How can a small protein grip a surface where acidic side chains crowd around a few exposed leucines and arginines? It has to accommodate charged groups, which are costly to pull out of water, right beside nonpolar ones. The target posing this problem is a response regulator transcription factor from an uncultured Faecalibaculum species.

Target sequence: MRVLVIEDEETLARLIESRLKRENYEVAVALEGDAGLLEALRGIYDLIILDVMLPGTSGFDILSELKQRRIPSRVIMLTARGALEDKLHGLKAGADDYVTKPFHLEELAARVNVQLRQQGANGRTAGDLELADQSNLLVCRTTGKSIELSARELGVMEYLLSHPQQILSRDQILDRVWGLDSDVTANNLEAYLSFLRRKLHSIGSAAAIKAVRGLGYRLEIKDA

The starting design is a helical minibinder of 64 residues: SREAREFRREVRELLRQARRLGNKALVKFIKRELKKVKPGNWKRMIRKMRENVEIQRRLKKKRQ

Nothing here is measured in a lab: the structures, and the verdict on each change, are computed predictions. Each round makes substitutions in the reference, the best binder so far.

## Round 1: Arg47 and Glu51

On the binder's third helix, Arg47 forms a salt bridge with target Asp171, and Glu51 forms one with target Arg69. What happens when p.Arg47Ile + p.Glu51Leu makes both nonpolar?

The result is a large predicted loss, with no reliable binding pose. Removing the charge pairs is the likely cause, though the two effects cannot be separated.

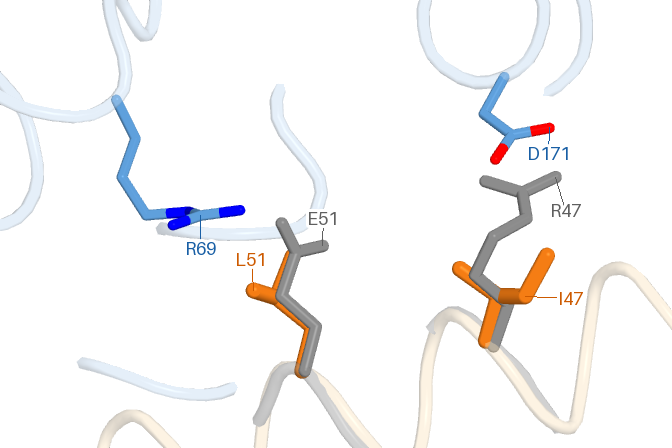
The p.Arg47Ile + p.Glu51Leu variant laid onto the reference pose, with old side chains gray, new ones orange, and target Arg69 and Asp171 blue. Each close-up shows one of several predicted models, with close polar atoms joined by dashes; the description keeps to bonds found in a majority of the models.

## Round 2: Ala25

Ala25, on the binder's second helix, rests against target Asp34 and Ala35. Does removing its methyl group with p.Ala25Gly matter?

It brings a large predicted loss, and the binder's placement becomes uncertain. Glycine probably both leaves a gap and loosens the helix.

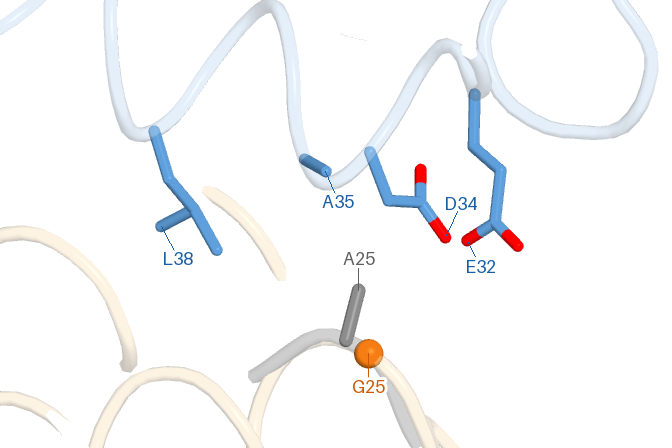
The p.Ala25Gly site with target Glu32, Asp34, Ala35 and Leu38.

## Round 3: Asn52

The binder's polar Asn52, on helix 3, lies against target Leu38. Would p.Asn52Val suit that oily neighbor better?

No, this is a predicted loss. Valine still meets Leu38, but binder Asn23 loses its hydrogen bond to target Asp34, and binder Ala25 leaves target Ala35. The branched side chain may shift how helix 2 sits.

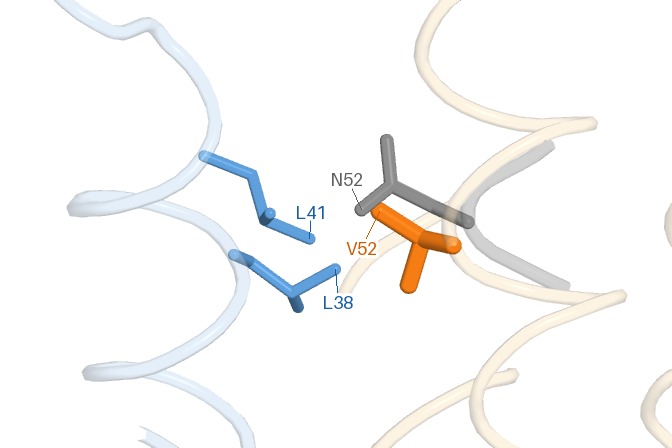
The p.Asn52Val site beside target Leu38 and Leu41.

## Round 4: Gln56 and Lys62

Further along helix 3, binder Gln56 only grazes target Asp34, Leu37, Leu38 and Thr57, while binder Lys62 pairs with target Asp61. How does p.Gln56Glu + p.Lys62Tyr fare?

A large predicted loss follows, without a trustworthy pose. Adding negative charge near Asp34 or removing the partner of Asp61 could each contribute.

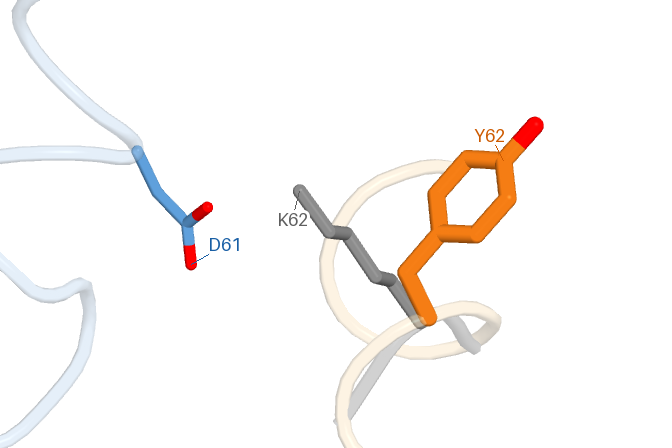
The p.Lys62Tyr substitution near target Asp61, with the variant laid onto the reference pose.

## Round 5: Gln56

With p.Gln56Asn, the binder keeps the amide that brushes target Asp34, Leu37, Leu38 and Thr57, on a chain shorter by one carbon. Does the interface notice?

It does: the predicted loss is large, and no dependable pose emerges. Such faint contacts hardly explain this, but asparagine's poorer fit to helices might.

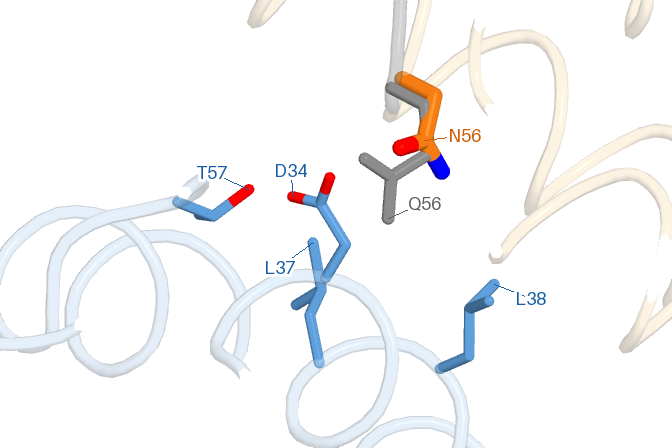
The p.Gln56Asn site among target Asp34, Leu37, Leu38 and Thr57.

## Round 6: Serine at 51

Binder Glu51 both lies against target Arg69 and complements its charge. Can the small hydroxyl side chain of p.Glu51Ser stand in?

The exchange gives a predicted loss. Serine hydrogen-bonds to Arg69, but a neutral group probably replaces only part of the salt bridge's attraction.

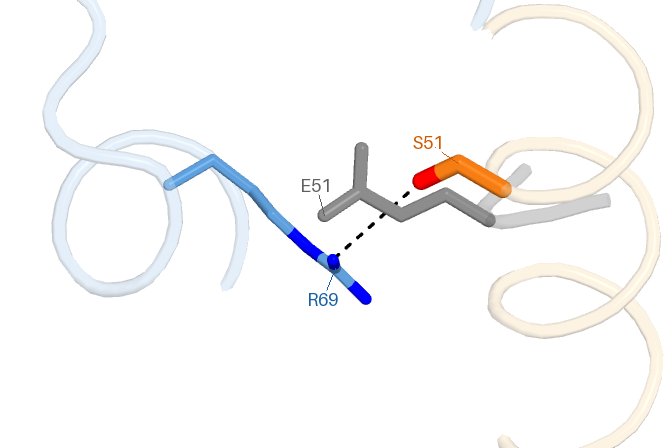
The p.Glu51Ser site facing target Arg69.

## Round 7: Phenylalanine at 51

Aromatic rings can stack against arginine. What if p.Glu51Phe offers target Arg69 a ring in place of its salt bridge?

This is also a predicted loss. The pose is too uncertain to show any stacking, and the missing negative charge remains a plausible cause.

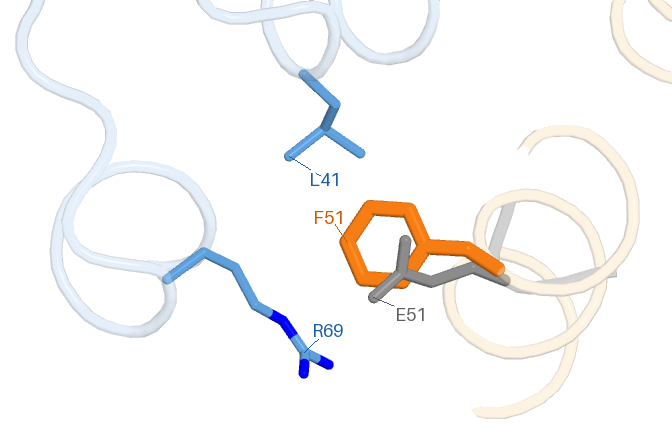
The p.Glu51Phe site with target Leu41 and Arg69.

## Round 8: Valine at 55

On helix 3, binder Ile55 nestles among target Leu41, Glu65 and Arg69. How much does trimming one carbon with p.Ile55Val change?

Enough for a large predicted loss, with no convincing placement of the binder. Valine may be too short to fill the space, and it has no polar group to compensate.

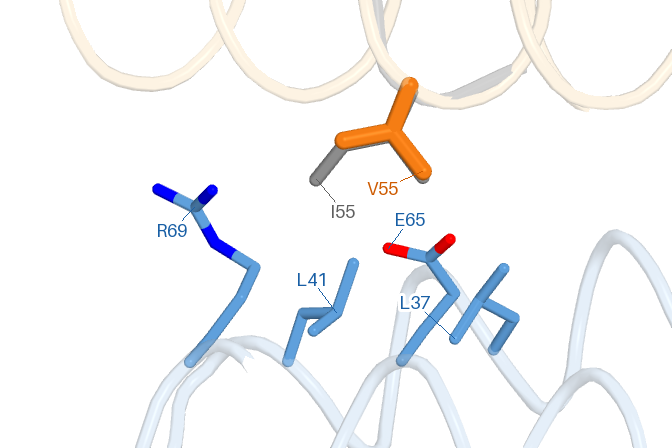
The p.Ile55Val variant laid onto the reference pose, with target Leu37, Leu41, Glu65 and Arg69.

## Round 9: Leu34

Binder Leu34, on helix 2, has no lasting contact with the target. Can p.Leu34Lys make a difference from there?

Yes, it yields a predicted gain and becomes the reference. Lysine makes no lasting contact either, and binder Leu26 even slips off target Leu38, so the contacts do not explain the result. Longer-range attraction to the acidic surface is one possibility.

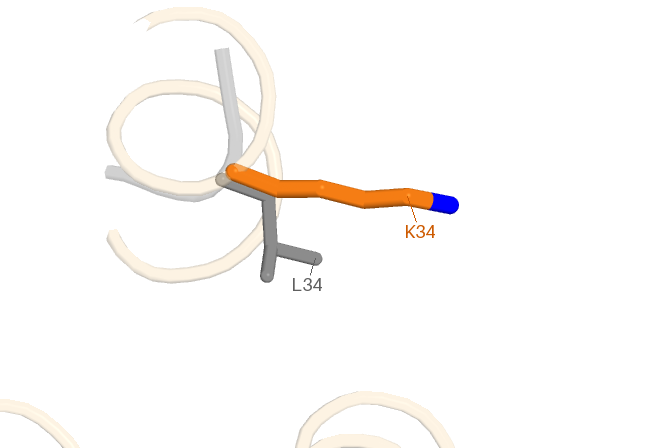
The p.Leu34Lys site, with no target residue near enough to draw.

## Round 10: Tyrosine at 51

In the new reference, binder Glu51 retains its salt bridge to target Arg69. What comes of p.Glu51Tyr, which supplies a ring and a hydroxyl together?

The predicted loss is large. Tyrosine leans on Arg69, while binder Arg44 and Lys48 both lose touch with target Asp171. Packing apparently cannot replace the charge.

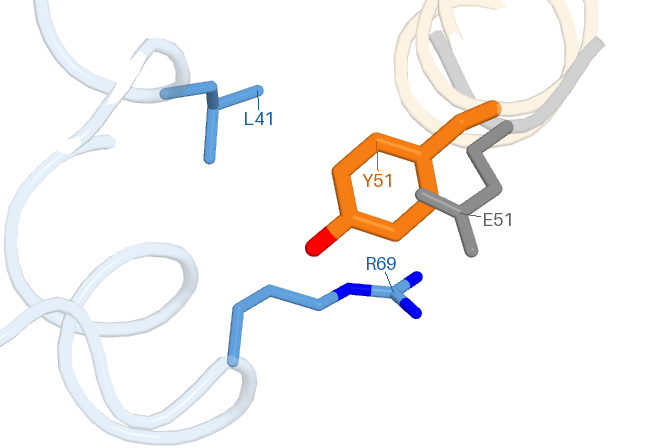
The p.Glu51Tyr site with target Leu41 and Arg69.

## Round 11: Threonine at 55

Binder Ile55 still touches target Leu41, Glu65 and Arg69. Where does p.Ile55Thr, polar but shaped like valine, land?

The prediction is essentially unchanged, and isoleucine stays. Threonine gives up Leu41, keeps Glu65 and hydrogen-bonds to Arg69, while binder Leu26 regains target Leu38. The new bond may offset the smaller size, although valine was tried in a different reference.

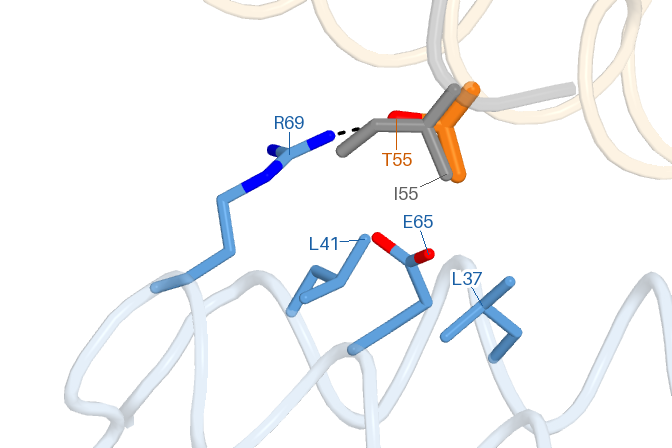
The p.Ile55Thr site among target Leu37, Leu41, Glu65 and Arg69.

## Round 12: Gln56 revisited

Binder Gln56 continues to skim target Asp34, Leu37, Leu38 and Thr57. Does p.Gln56Asn behave differently now that the binder carries Lys34?

Again there is a large predicted loss and an unresolved pose. The repeat suggests a problem with asparagine itself, perhaps its reach or its effect on the helix.

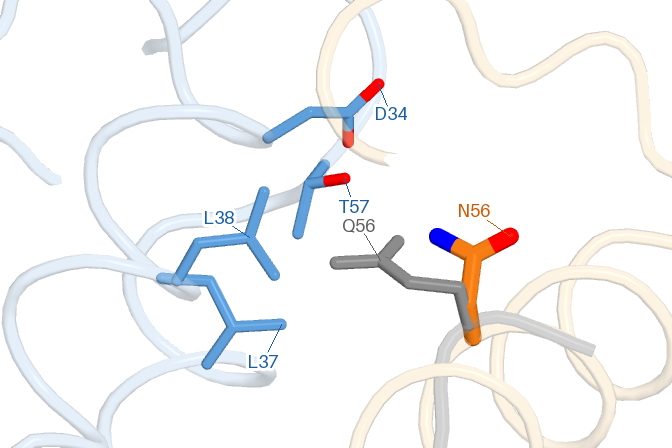
The p.Gln56Asn site beside target Asp34, Leu37, Leu38 and Thr57.

## Round 13: Lys48

From helix 3, binder Lys48 touches target Asp171 and forms a salt bridge with target Asp175. What follows when p.Lys48Gly removes the side chain?

The design takes a large predicted loss. Glycine holds no contact, and binder Arg44 loses its bridge to Asp171. Lost charge and a more flexible helix probably both count.

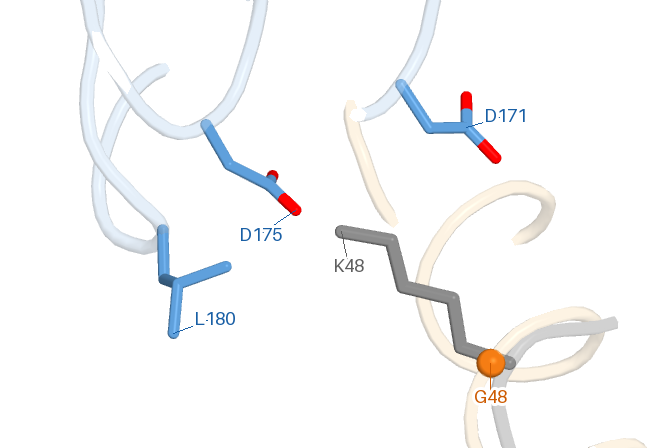
The p.Lys48Gly site with target Asp171, Asp175 and Leu180.

## Round 14: Met45

Binder Met45, early in helix 3, makes no consistent contact with the target. How does the bulkier p.Met45Tyr do?

It produces a predicted gain and joins Lys34 in the reference. Tyrosine reaches Leu180 in a target loop, and binder Lys36 trades packing against target Asp181 for a hydrogen bond between their backbones. Binder Leu26 and Phe29 pick up target Leu38 and Arg42, respectively, though binder Arg44 loses its bridge to target Asp171 and binder Lys48 its contact there. Covering the leucine may help seat the loop.

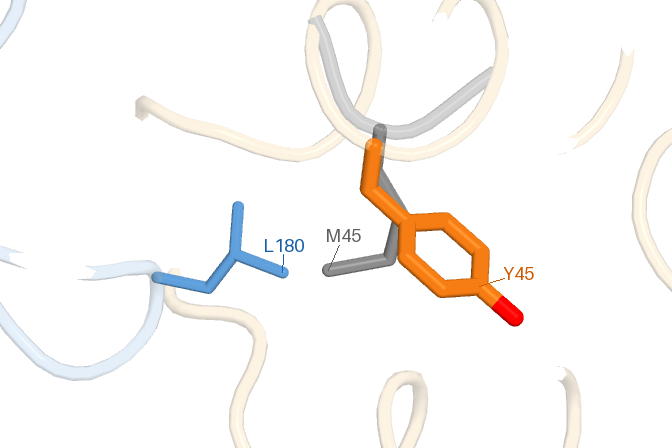
The p.Met45Tyr site next to target Leu180.

## Round 15: Arg63

Near the binder's end, Arg63 hydrogen-bonds to target Thr57. Does p.Arg63Lys, with the same charge in another shape, shift the balance?

Neither a gain nor a loss is predicted, so arginine remains. Lysine bonds to the backbone of target Gly56 instead, apparently an even trade.

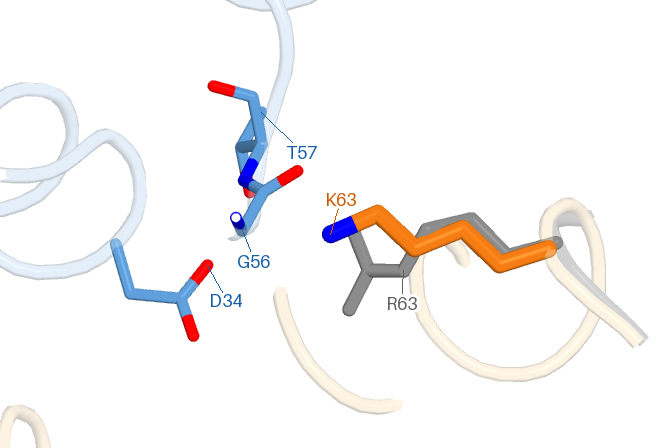
The p.Arg63Lys site with target Asp34, Gly56 and Thr57.

## Round 16: Lys38 and Lys48

In a binder loop, Lys38 lies along target Asp181, Ser182 and Asp183 and shares a backbone hydrogen bond with target Leu180. Binder Lys48 pairs with target Asp175. What does p.Lys38Gly + p.Lys48Arg do?

The prediction holds about level, and neither substitution is kept. Glycine sheds the packing but preserves the backbone bond, and arginine maintains the salt bridge, which may be why the pair is tolerated.

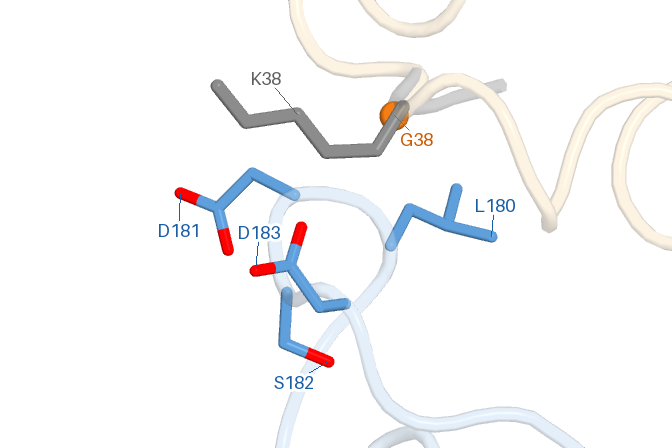
The p.Lys38Gly site along target Leu180, Asp181, Ser182 and Asp183.

## Round 17: Leu14 and Gln56

Binder Leu14, on helix 1, has no persistent target contact, and binder Gln56 only just reaches target Asp34, Leu37, Leu38 and Thr57. What is the effect of p.Leu14Asp + p.Gln56Leu?

Together they give a predicted gain and become the reference. Asp14 makes no steady contact, while Leu56 settles against target Asp34 and Leu38. Hydrogen bonds form from binder Asn23 to target Asp34 and from the binder's Gly40 backbone to target Asp183, as binder Lys36 loses its backbone bond. Leucine's nonpolar surface and liking for helices offer a plausible reason, but neither substitution is tested alone.

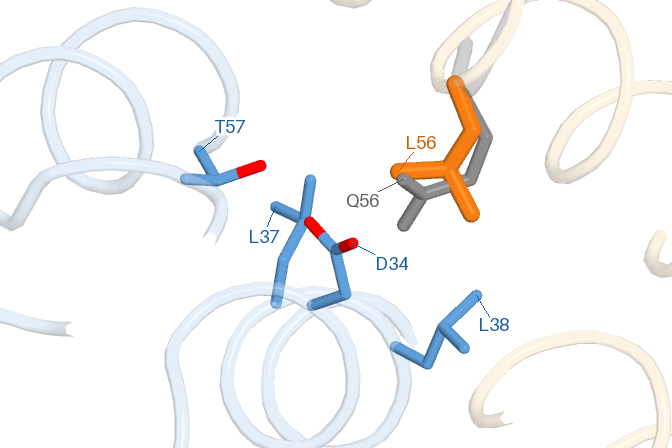
The p.Gln56Leu site among target Asp34, Leu37, Leu38 and Thr57.

## What the predictions favor

The best design carries p.Leu14Asp + p.Leu34Lys + p.Met45Tyr + p.Gln56Leu, a large predicted gain over the start: SREAREFRREVREDLRQARRLGNKALVKFIKREKKKVKPGNWKRYIRKMRENVEILRRLKKKRQ

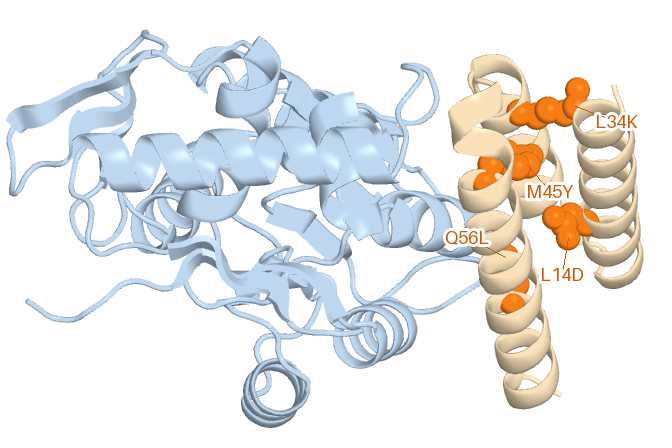
The final complex, with the target pale blue, the binder pale orange and the substituted side chains as orange spheres.

The predictions favor a binder that covers the target's exposed leucines. Binder Leu26, Phe29, Asn52 and Leu56 gather around target Leu38, binder Ile55 meets target Leu41, and a tyrosine at binder position 45 reaches target Leu180. Position 55 also accepts threonine, which exchanges some packing for a hydrogen bond.

Around these patches, they favor complementary charge: binder Arg44, Arg47 and Lys48 face target Asp171 and Asp175, while binder Arg32, Arg58 and Lys62 pair with target Glu39, Glu65 and Asp61. Either lysine or arginine appears acceptable at binder positions 48 and 63. Glutamate outperforms every alternative tried at 51, although its bridge to target Arg69 is not among the final design's contacts.

In the binder, the changes to avoid are glycine at helical positions 25 and 48, valine at 52 or 55, asparagine at 56, and neutral replacements for the salt-bridging residues tested.